Q: What is the target here?

A: It is a DinB-like domain-containing protein from Deinococcus, and the chain shown may be only one domain of it.
Target sequence: MTPRISELCALLQEANFDPWESVSSVLHLTGPRAERLKAHILETKQNDWKLIGSVVQVPLPPADLASMLEYELQVLRNLEDSSLDLPLQYCDREMTVAGMIRLSARHSVWHAGQMALKHLD

Q: Where does the binder sit on it?

A: Mostly on helices. One stretch offers Arg33, Arg36, Leu37 and His40, another runs from Gly99 to Gln114, and a strand region supplies Tyr90 and Arg93 to Thr96. The surface is rich in arginine and histidine, with greasy patches between. Every structure and every verdict here is computed, not measured: binding changes come from how a structure prediction model rates each variant's interface. Whether any of these designs really binds is unknown.

Q: The binder is an antibody Fv, numbered sequentially along each chain. Call the best design so far the template; each swap is tried on it alone.
Starting heavy and light chains: VH: QVQLVQSGAEVKKPGSSVKVSCKASGGSSKDAPISWVRQAPGQGLEWMGGIVLIFETANYAQKFQGRVTITADESTSTAYMELSSLRSEDTAVYYCARTGGWMGPIEFWGQGTLVTVSS VL: DIVMTQSPDSLAVSLGERATINCKSSQSLYDIDLQSDSLAWYQQKPGQPPKLLIYWADTLKSGVPDRFSGSGSGTDFTLTISSLQAEDVAVYYCQQYYIGYYTFGQGTKVEIK

Predicted complex (target, then binder):
Amino acid sequence: MTPRISELCALLQEANFDPWESVSSVLHLTGPRAERLKAHILETKQNDWKLIGSVVQVPLPPADLASMLEYELQVLRNLEDSSLDLPLQYCDREMTVAGMIRLSARHSVWHAGQMALKHLD
Amino acid sequence: QVQLVQSGAEVKKPGSSVKVSCKASGGSSKDAPISWVRQAPGQGLEWMGGIVLIFETANYAQKFQGRVTITADESTSTAYMELSSLRSEDTAVYYCARTGGWMGPIEFWGQGTLVTVSS
Amino acid sequence: DIVMTQSPDSLAVSLGERATINCKSSQSLYDIDLQSDSLAWYQQKPGQPPKLLIYWADTLKSGVPDRFSGSGSGTDFTLTISSLQAEDVAVYYCQQYYIGYYTFGQGTKVEIK
Repeated sequence: MTPRISELCALLQEANFDPWESVSSVLHLTGPRAERLKAHILETKQNDWKLIGSVVQVPLPPADLASMLEYELQVLRNLEDSSLDLPLQYCDREMTVAGMIRLSARHSVWHAGQMALKHLD
Repeated sequence: QVQLVQSGAEVKKPGSSVKVSCKASGGSSKDAPISWVRQAPGQGLEWMGGIVLIFETANYAQKFQGRVTITADESTSTAYMELSSLRSEDTAVYYCARTGGWMGPIEFWGQGTLVTVSS
Repeated sequence: DIVMTQSPDSLAVSLGERATINCKSSQSLYDIDLQSDSLAWYQQKPGQPPKLLIYWADTLKSGVPDRFSGSGSGTDFTLTISSLQAEDVAVYYCQQYYIGYYTFGQGTKVEIK
């Protein structure tokens, strides 16, 4: 693994699987709100990786959130370093594949934090 | 086309509360926050807080913590802002406003709701 | 909280001349993942809600005349109206959207001299 891929894998490992503040840490939560949140996170990650898939050859995203979290790391480990700099169009901004991966992680952690905040009340 | 339609103007007495509604429609992403921004006569814009409708999760500016309650009804795509213990200084136009996505600038503004607090 | 400070508070400019408004933030607004500054400019005319002019510091919103431009980075930003028109008489606000909280500058009133 190159240093850039290794750094992104560490970030994504923390975002997806950290025991305290990750997407995985809220997978166990149930109820209508929790299920809407999990479905939204899954749909967003699927769309993010389909966008990456428009410029990099990657497998189709899986249909469930737990598999999606593993898929992201598995695919990222196998990307070439040069793929990270390929341009994407996202919300009127040109960004890179690396930027999209970071932004997708930030989005999911933001929603996991919202669930944790609601639960503490 | 994103639209934000607010409830009508209100006249209130000091010590009472007011609840303003904001009905959202159109193409913002489902997790785009709706903010409440007020503007006193002749004054600038002041962010009060916001809510994400799909999760009904609110956050608040520190100045308004404890006095403002922001809620939502996802089934009707409506956000609410309730301000309690009203004073004359709370006389302002109250706007709801929305981003296009989960992050980014406020792109869409409601028409504003004038709340007048007088004895 | 990120404090946004505009200068000047008011500005009188002759029709067809350049107007320049400055905005300073109390900390950097640069988002390293988006490689962009989280800064917007709004125009507000009397009795109307604000209207988005510029976002990401320098990106012109669709439908906004090209006499408007934004520049700057980090903590120092500028809105420029290259040739002031009568319809540009308004109050202008900068706004940060960096970390989930929004703050606005105090506003700059632009008038025809």

Q: Trial 1 is light L34F, in CDR-L1. What does it do to predicted binding?

A: It strengthens it, so light Phe34 joins the template. Leu34 packs only against the target's Leu103, whereas Phe34 also reaches Tyr90, Arg93 and Met95. A larger aromatic side chain probably covers more of this mixed greasy and arginine-lined patch.

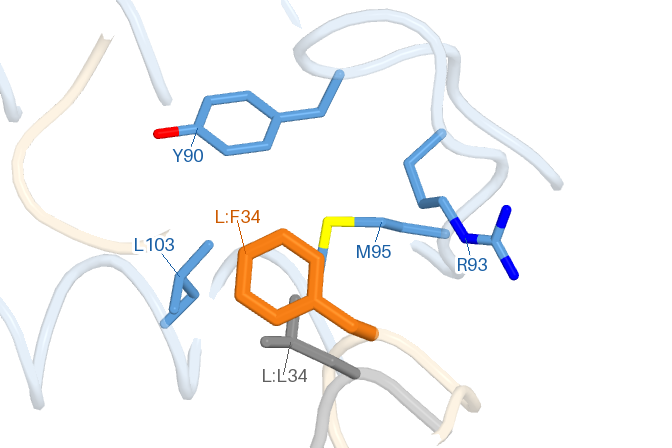
Light L34F beside target residues Tyr90, Arg93, Met95 and Leu103, with the old side chain gray, the new one orange and the target blue. Dashes in these pictures mark polar contacts in a single prediction; the discussion ignores those that don't recur across predictions.

Q: Trial 2 turns to CDR-H2 with heavy I54R. Is this a better or a worse binder?

A: A much worse one, by prediction, and the template stays as it is. Heavy Ile54 has only slight contact with the target's Arg36, and with Arg54 the model no longer places the residue with confidence. A likely reason is repulsion, since the swap brings a positive charge close to another one.

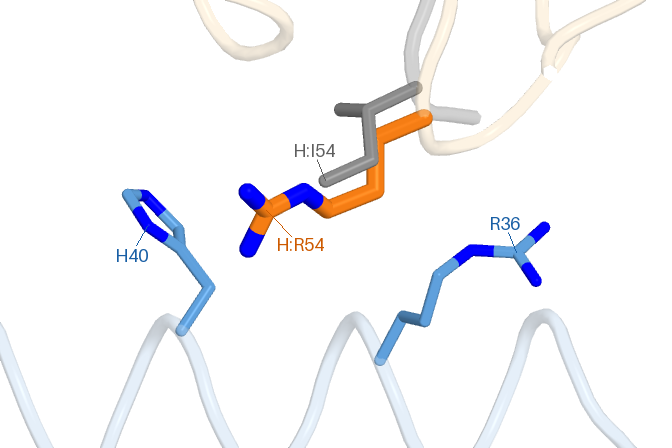
Heavy I54R beside target residues Arg36 and His40.

Q: Trial 3 is heavy W102F, in CDR-H3. Is it harmful or helpful?

A: Harmful, apparently, and severely so in the model; Trp102 is kept. Trp102 packs against the target's Leu103, Arg106, His107 and Trp110, while Phe102 keeps only His107 and Trp110. Phenylalanine is aromatic too, so the smaller ring probably just covers too little. New contacts elsewhere, including a salt bridge from light Asp58 to Arg93, don't make up for it.

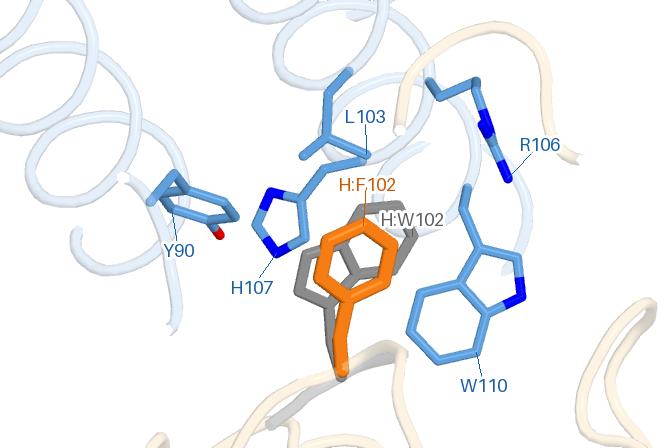
Heavy W102F beside target residues Tyr90, Leu103, Arg106, His107 and Trp110.

Q: Trial 4 is light D31Y, in CDR-L1. How does predicted affinity change?

A: It falls sharply, and the template keeps Asp31. That aspartate forms a salt bridge with the target's Arg106, and Tyr31 has no reliably modelled position. Tyrosine lacks the negative charge that arginine pairs with, which probably accounts for much of the loss.

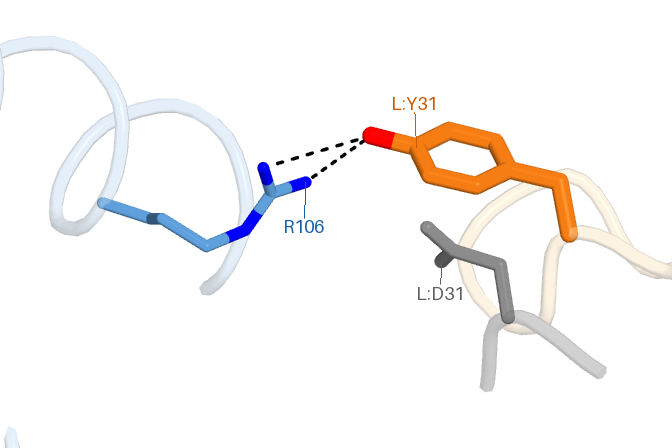
Light D31Y beside target residue Arg106.

Q: Consider trial 5, light S36Y, also in CDR-L1. Does it raise, lower or preserve predicted binding?

A: Lowers it, by a wide margin, so Ser36 remains. Ser36 hydrogen-bonds to the target's Arg93. Tyr36 packs against Arg93 instead and hydrogen-bonds to the backbone of Glu94, which looks like a fair exchange. But light Phe34 loses Tyr90, and heavy Thr57 loses Gln114 and Lys118. Perhaps the bulkier side chain disturbs its surroundings.

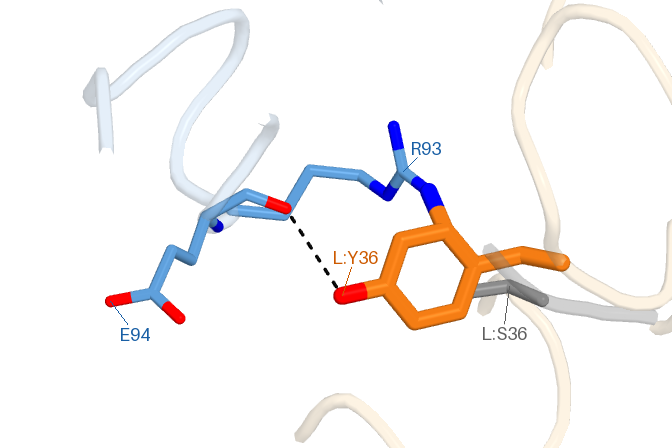
Light S36Y beside target residues Arg93 and Glu94.

Q: Trial 6 is light W56D, in CDR-L2. If this variant were made, would it be expected to lose grip on the target?

A: Yes, its predicted grip loosens, and Trp56 stays in the template. Trp56 packs against the target's Arg93; Asp56 forms a salt bridge with that same arginine. The charge match is good, yet it may not repay the lost aromatic surface. Light Ser36 also loses its hydrogen bond to Arg93, and heavy Glu56 its salt bridge with Arg33.

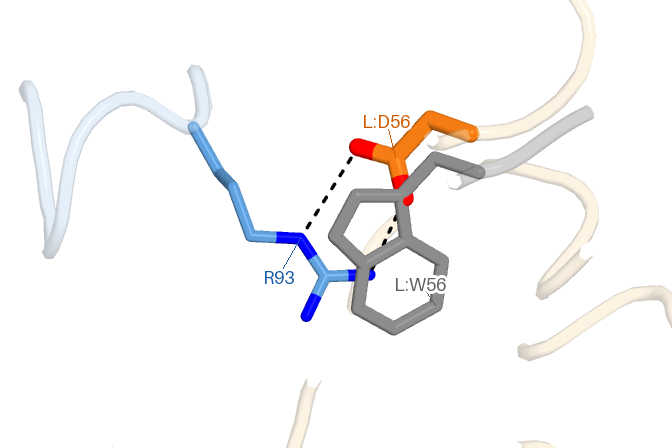
Light W56D beside target residue Arg93.

Q: Trial 7 stays in CDR-L2 with light T59Q. What does it do to predicted binding?

A: It weakens it, so Thr59 is retained. Thr59 hydrogen-bonds to the target's Arg93, but Gln59 makes only marginal contact there. Glutamine can hydrogen-bond as well, so its longer side chain may simply be a poorer fit. Light Tyr55 also gives up a hydrogen bond to Asp92.

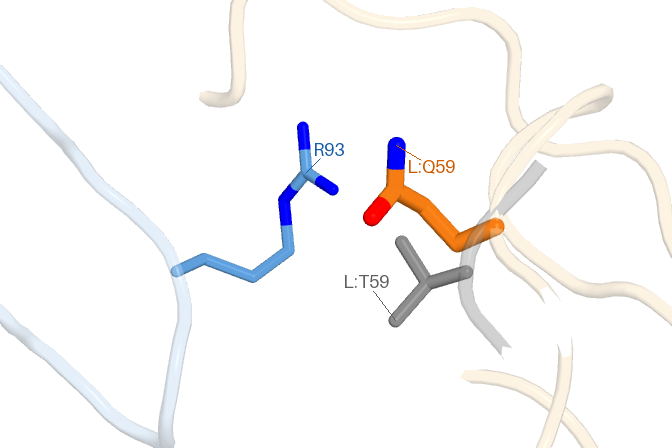
Light T59Q beside target residue Arg93.

Q: Trial 8 is heavy F55L, in CDR-H2. Does it make a better or a worse binder?

A: A worse one, according to the model, and the template keeps Phe55. Phe55 packs against the target's Leu37, His40 and His111. Leu55 keeps Leu37 and picks up Gln114, but loses both histidines, perhaps because it is smaller and not aromatic.

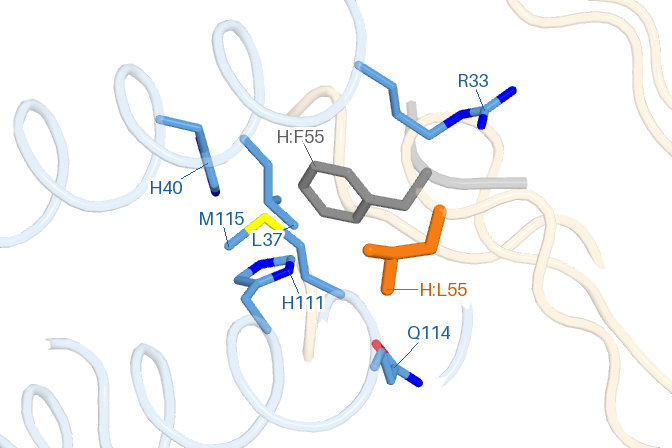
Heavy F55L beside target residues Arg33, Leu37, His40, His111, Gln114 and Met115.

Q: Trial 9 returns to light position 36 with S36Q. Harmful or helpful?

A: Harmful, apparently, with a large predicted loss; Ser36 stays. Gln36 packs against the target's Arg93 but no longer hydrogen-bonds to it. As with tyrosine here, the larger side chain may be hard to accommodate, even though glutamine is polar.

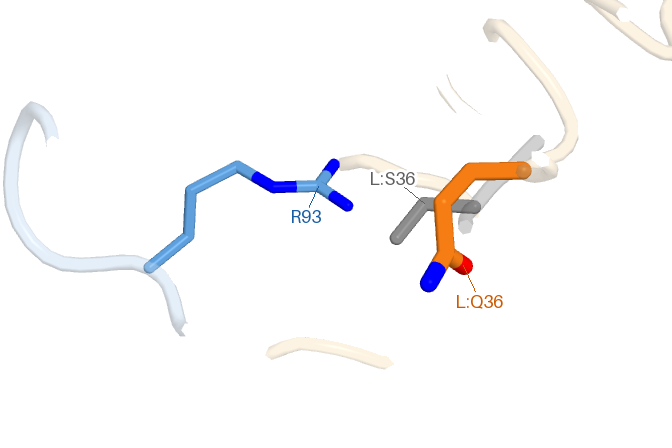
Light S36Q beside target residue Arg93.

Q: Trial 10 is light F34D, at the position changed in trial 1. How does predicted affinity change?

A: It falls steeply, and Phe34 is kept. Phe34 packs against the target's Tyr90, Arg93, Met95 and Leu103, whereas Asp34 has no dependable placement. A small charged side chain probably suits the greasy part of this patch badly, despite the arginine nearby.

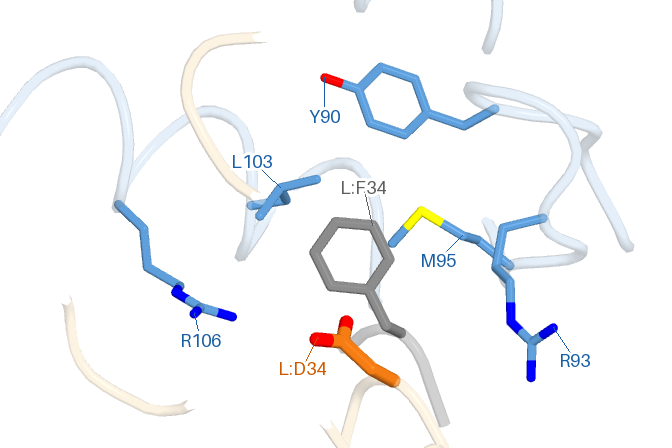
Light F34D, laid onto the earlier design's pose, beside target residues Tyr90, Arg93, Met95, Leu103 and Arg106.

Q: Consider trial 11, light Q35Y, next door. Does it raise, lower or preserve predicted binding?

A: Lowers it, and heavily, so Gln35 stays. Gln35 only grazes the target's Glu94, Met95 and Thr96, while Tyr35 packs against Thr96 and hydrogen-bonds to it. Those contacts look like a gain, so they don't explain the result.

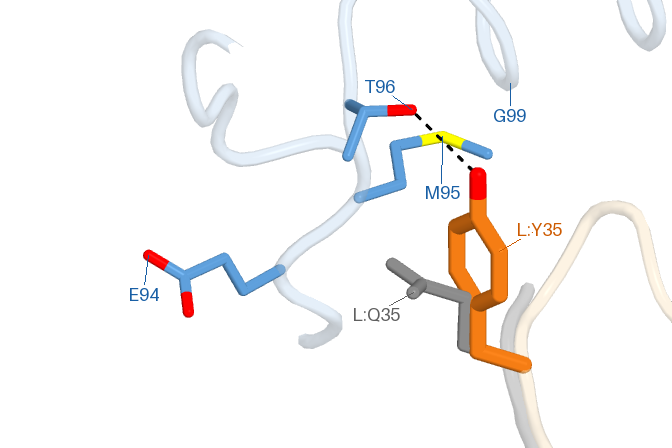
Light Q35Y beside target residues Glu94, Met95, Thr96 and Gly99.

Q: Trial 12 is light W56I. If this variant were made, would it be expected to lose grip?

A: Yes, and badly, by prediction; the template keeps Trp56. The model finds no trustworthy position for Ile56 against the target's Arg93. Isoleucine is greasy but smaller and not aromatic, so, as with aspartate, the broad aromatic surface is probably what is missed.

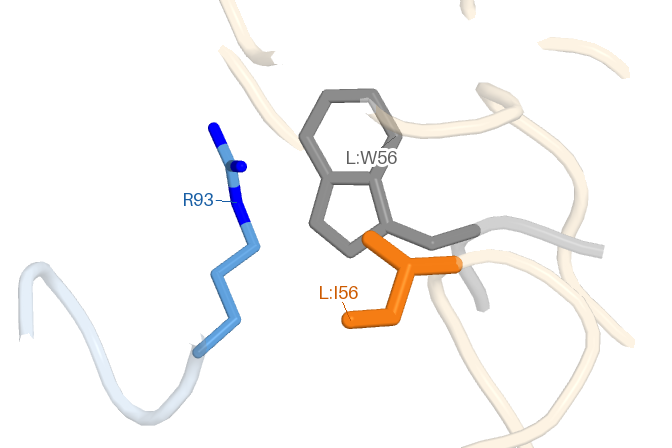
Light W56I beside target residue Arg93.

Q: Trial 13 is heavy W102P, back in CDR-H3. What does it do to predicted binding?

A: It weakens it greatly, and Trp102 stays. Pro102 packs only against the target's His107, losing Leu103, Arg106 and Trp110. Proline is small and has no aromatic ring, so it probably leaves much of this surface uncovered. Extra packing by heavy Ile54 on Leu37 and His40 doesn't compensate.

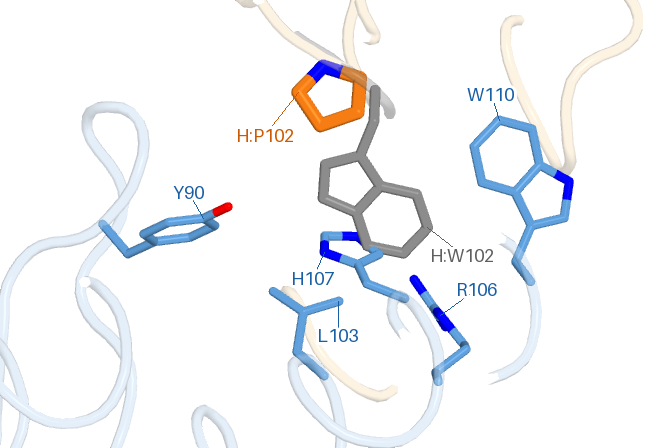
Heavy W102P beside target residues Tyr90, Leu103, Arg106, His107 and Trp110.

Q: Trial 14 is light D33T, in CDR-L1. Is the binder better or worse for it?

A: Much worse, in the model's view, so Asp33 remains. Asp33 forms salt bridges with the target's Arg102 and Arg106. Thr33 packs against Gly99 and Leu103 and hydrogen-bonds to Arg106, but it carries no charge to pair with either arginine, which is the likely cost.

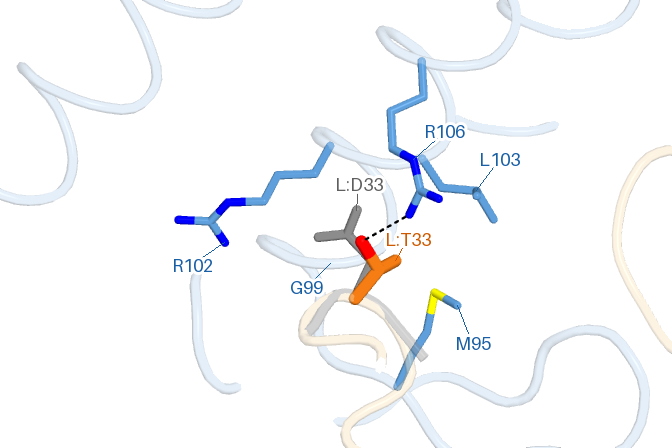
Light D33T beside target residues Met95, Gly99, Arg102, Leu103 and Arg106.

Q: Trial 15 is heavy F55S, at the position tested in trial 8. Harmful or helpful?

A: Helpful, apparently, with a large predicted gain, so Ser55 enters the template. It gives up Phe55's packing on the target's His40 and His111, but packs against Leu37 and Gln114 and hydrogen-bonds to Gln114. Its backbone also hydrogen-bonds to Arg33. A small polar side chain probably suits Gln114 better than leucine, which only packs there. Nearby, heavy Ile54 gains Leu37 and His40, although heavy Glu56 loses its salt bridge with Arg33.

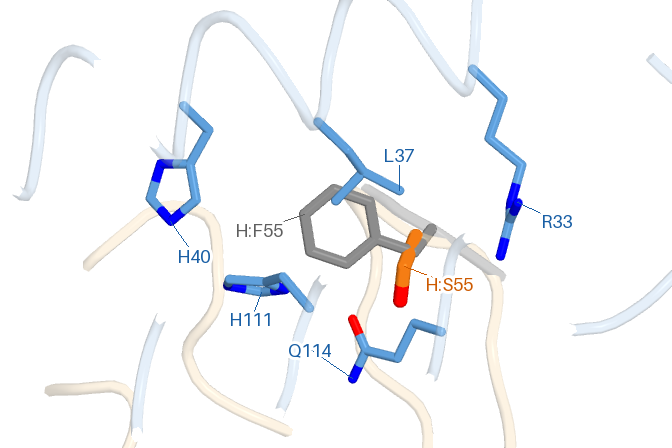
Heavy F55S beside target residues Arg33, Leu37, His40, His111 and Gln114.

Q: Trial 16 is heavy D31T, in CDR-H1. How does predicted affinity change?

A: It drops sharply, and Asp31 is kept. Asp31 hydrogen-bonds to the target's His40, His107 and His111, and packs around them and Trp110. Thr31 keeps only its packing on His40. Losing the acidic group that faces three histidines is the probable reason.

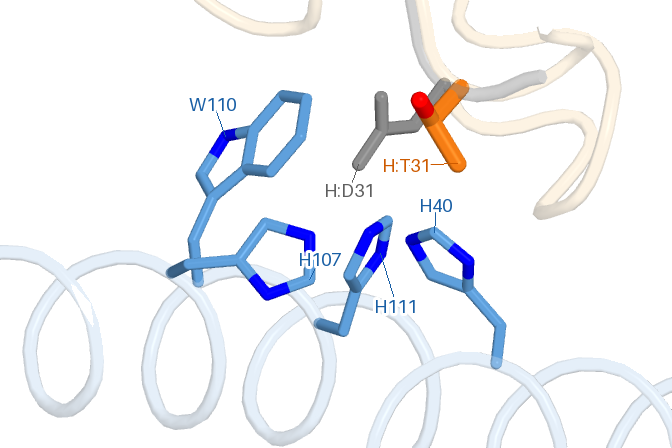
Heavy D31T beside target residues His40, His107, Trp110 and His111.

Q: Which design ends up best?

A: The starting antibody with two swaps, light L34F and heavy F55S. It is predicted to bind far better than the start, and its interface is modelled with confidence.
Final heavy and light chains: VH: QVQLVQSGAEVKKPGSSVKVSCKASGGSSKDAPISWVRQAPGQGLEWMGGIVLISETANYAQKFQGRVTITADESTSTAYMELSSLRSEDTAVYYCARTGGWMGPIEFWGQGTLVTVSS VL: DIVMTQSPDSLAVSLGERATINCKSSQSLYDIDFQSDSLAWYQQKPGQPPKLLIYWADTLKSGVPDRFSGSGSGTDFTLTISSLQAEDVAVYYCQQYYIGYYTFGQGTKVEIK

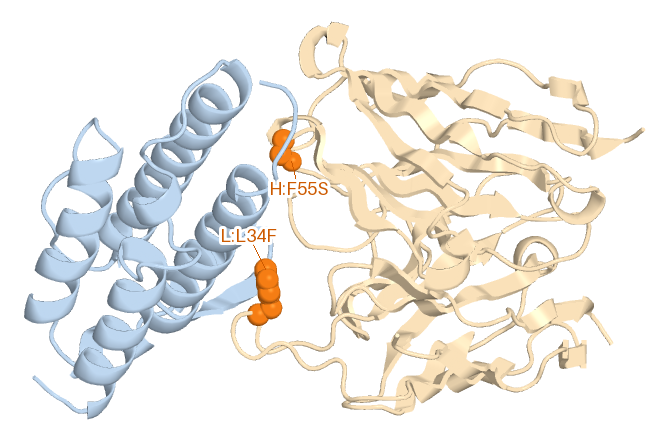
The whole final complex, with the target pale blue, the binder pale orange and the side chains that differ from the start as orange spheres.

Q: So what does this target want from a binder?

A: The predictions favor acids facing its basic residues: heavy Asp31 at the histidines, light Asp31 at Arg106, and light Asp33 at Arg102 and Arg106. Each was tested with only one uncharged replacement, and each replacement cost a lot.

They also favor broad aromatics in three places. Heavy Trp102 covers Leu103 to Trp110, and neither phenylalanine nor proline replaces it. Light Trp56 lies on Arg93, where aspartate does less harm than isoleucine but still loses. Light Phe34 beats leucine, and aspartate fails there.

Elsewhere, small and polar looks safer. Light Ser36 and Thr59 both hydrogen-bond to Arg93, and the longer side chains tried there do worse. At heavy 55, serine beats phenylalanine, which in turn beats leucine, so size alone doesn't set the order; the hydrogen bond to Gln114 may matter.

What to avoid is a positive charge at heavy 54, near Arg36, and tyrosine at light 35, though the contacts leave that second case unexplained.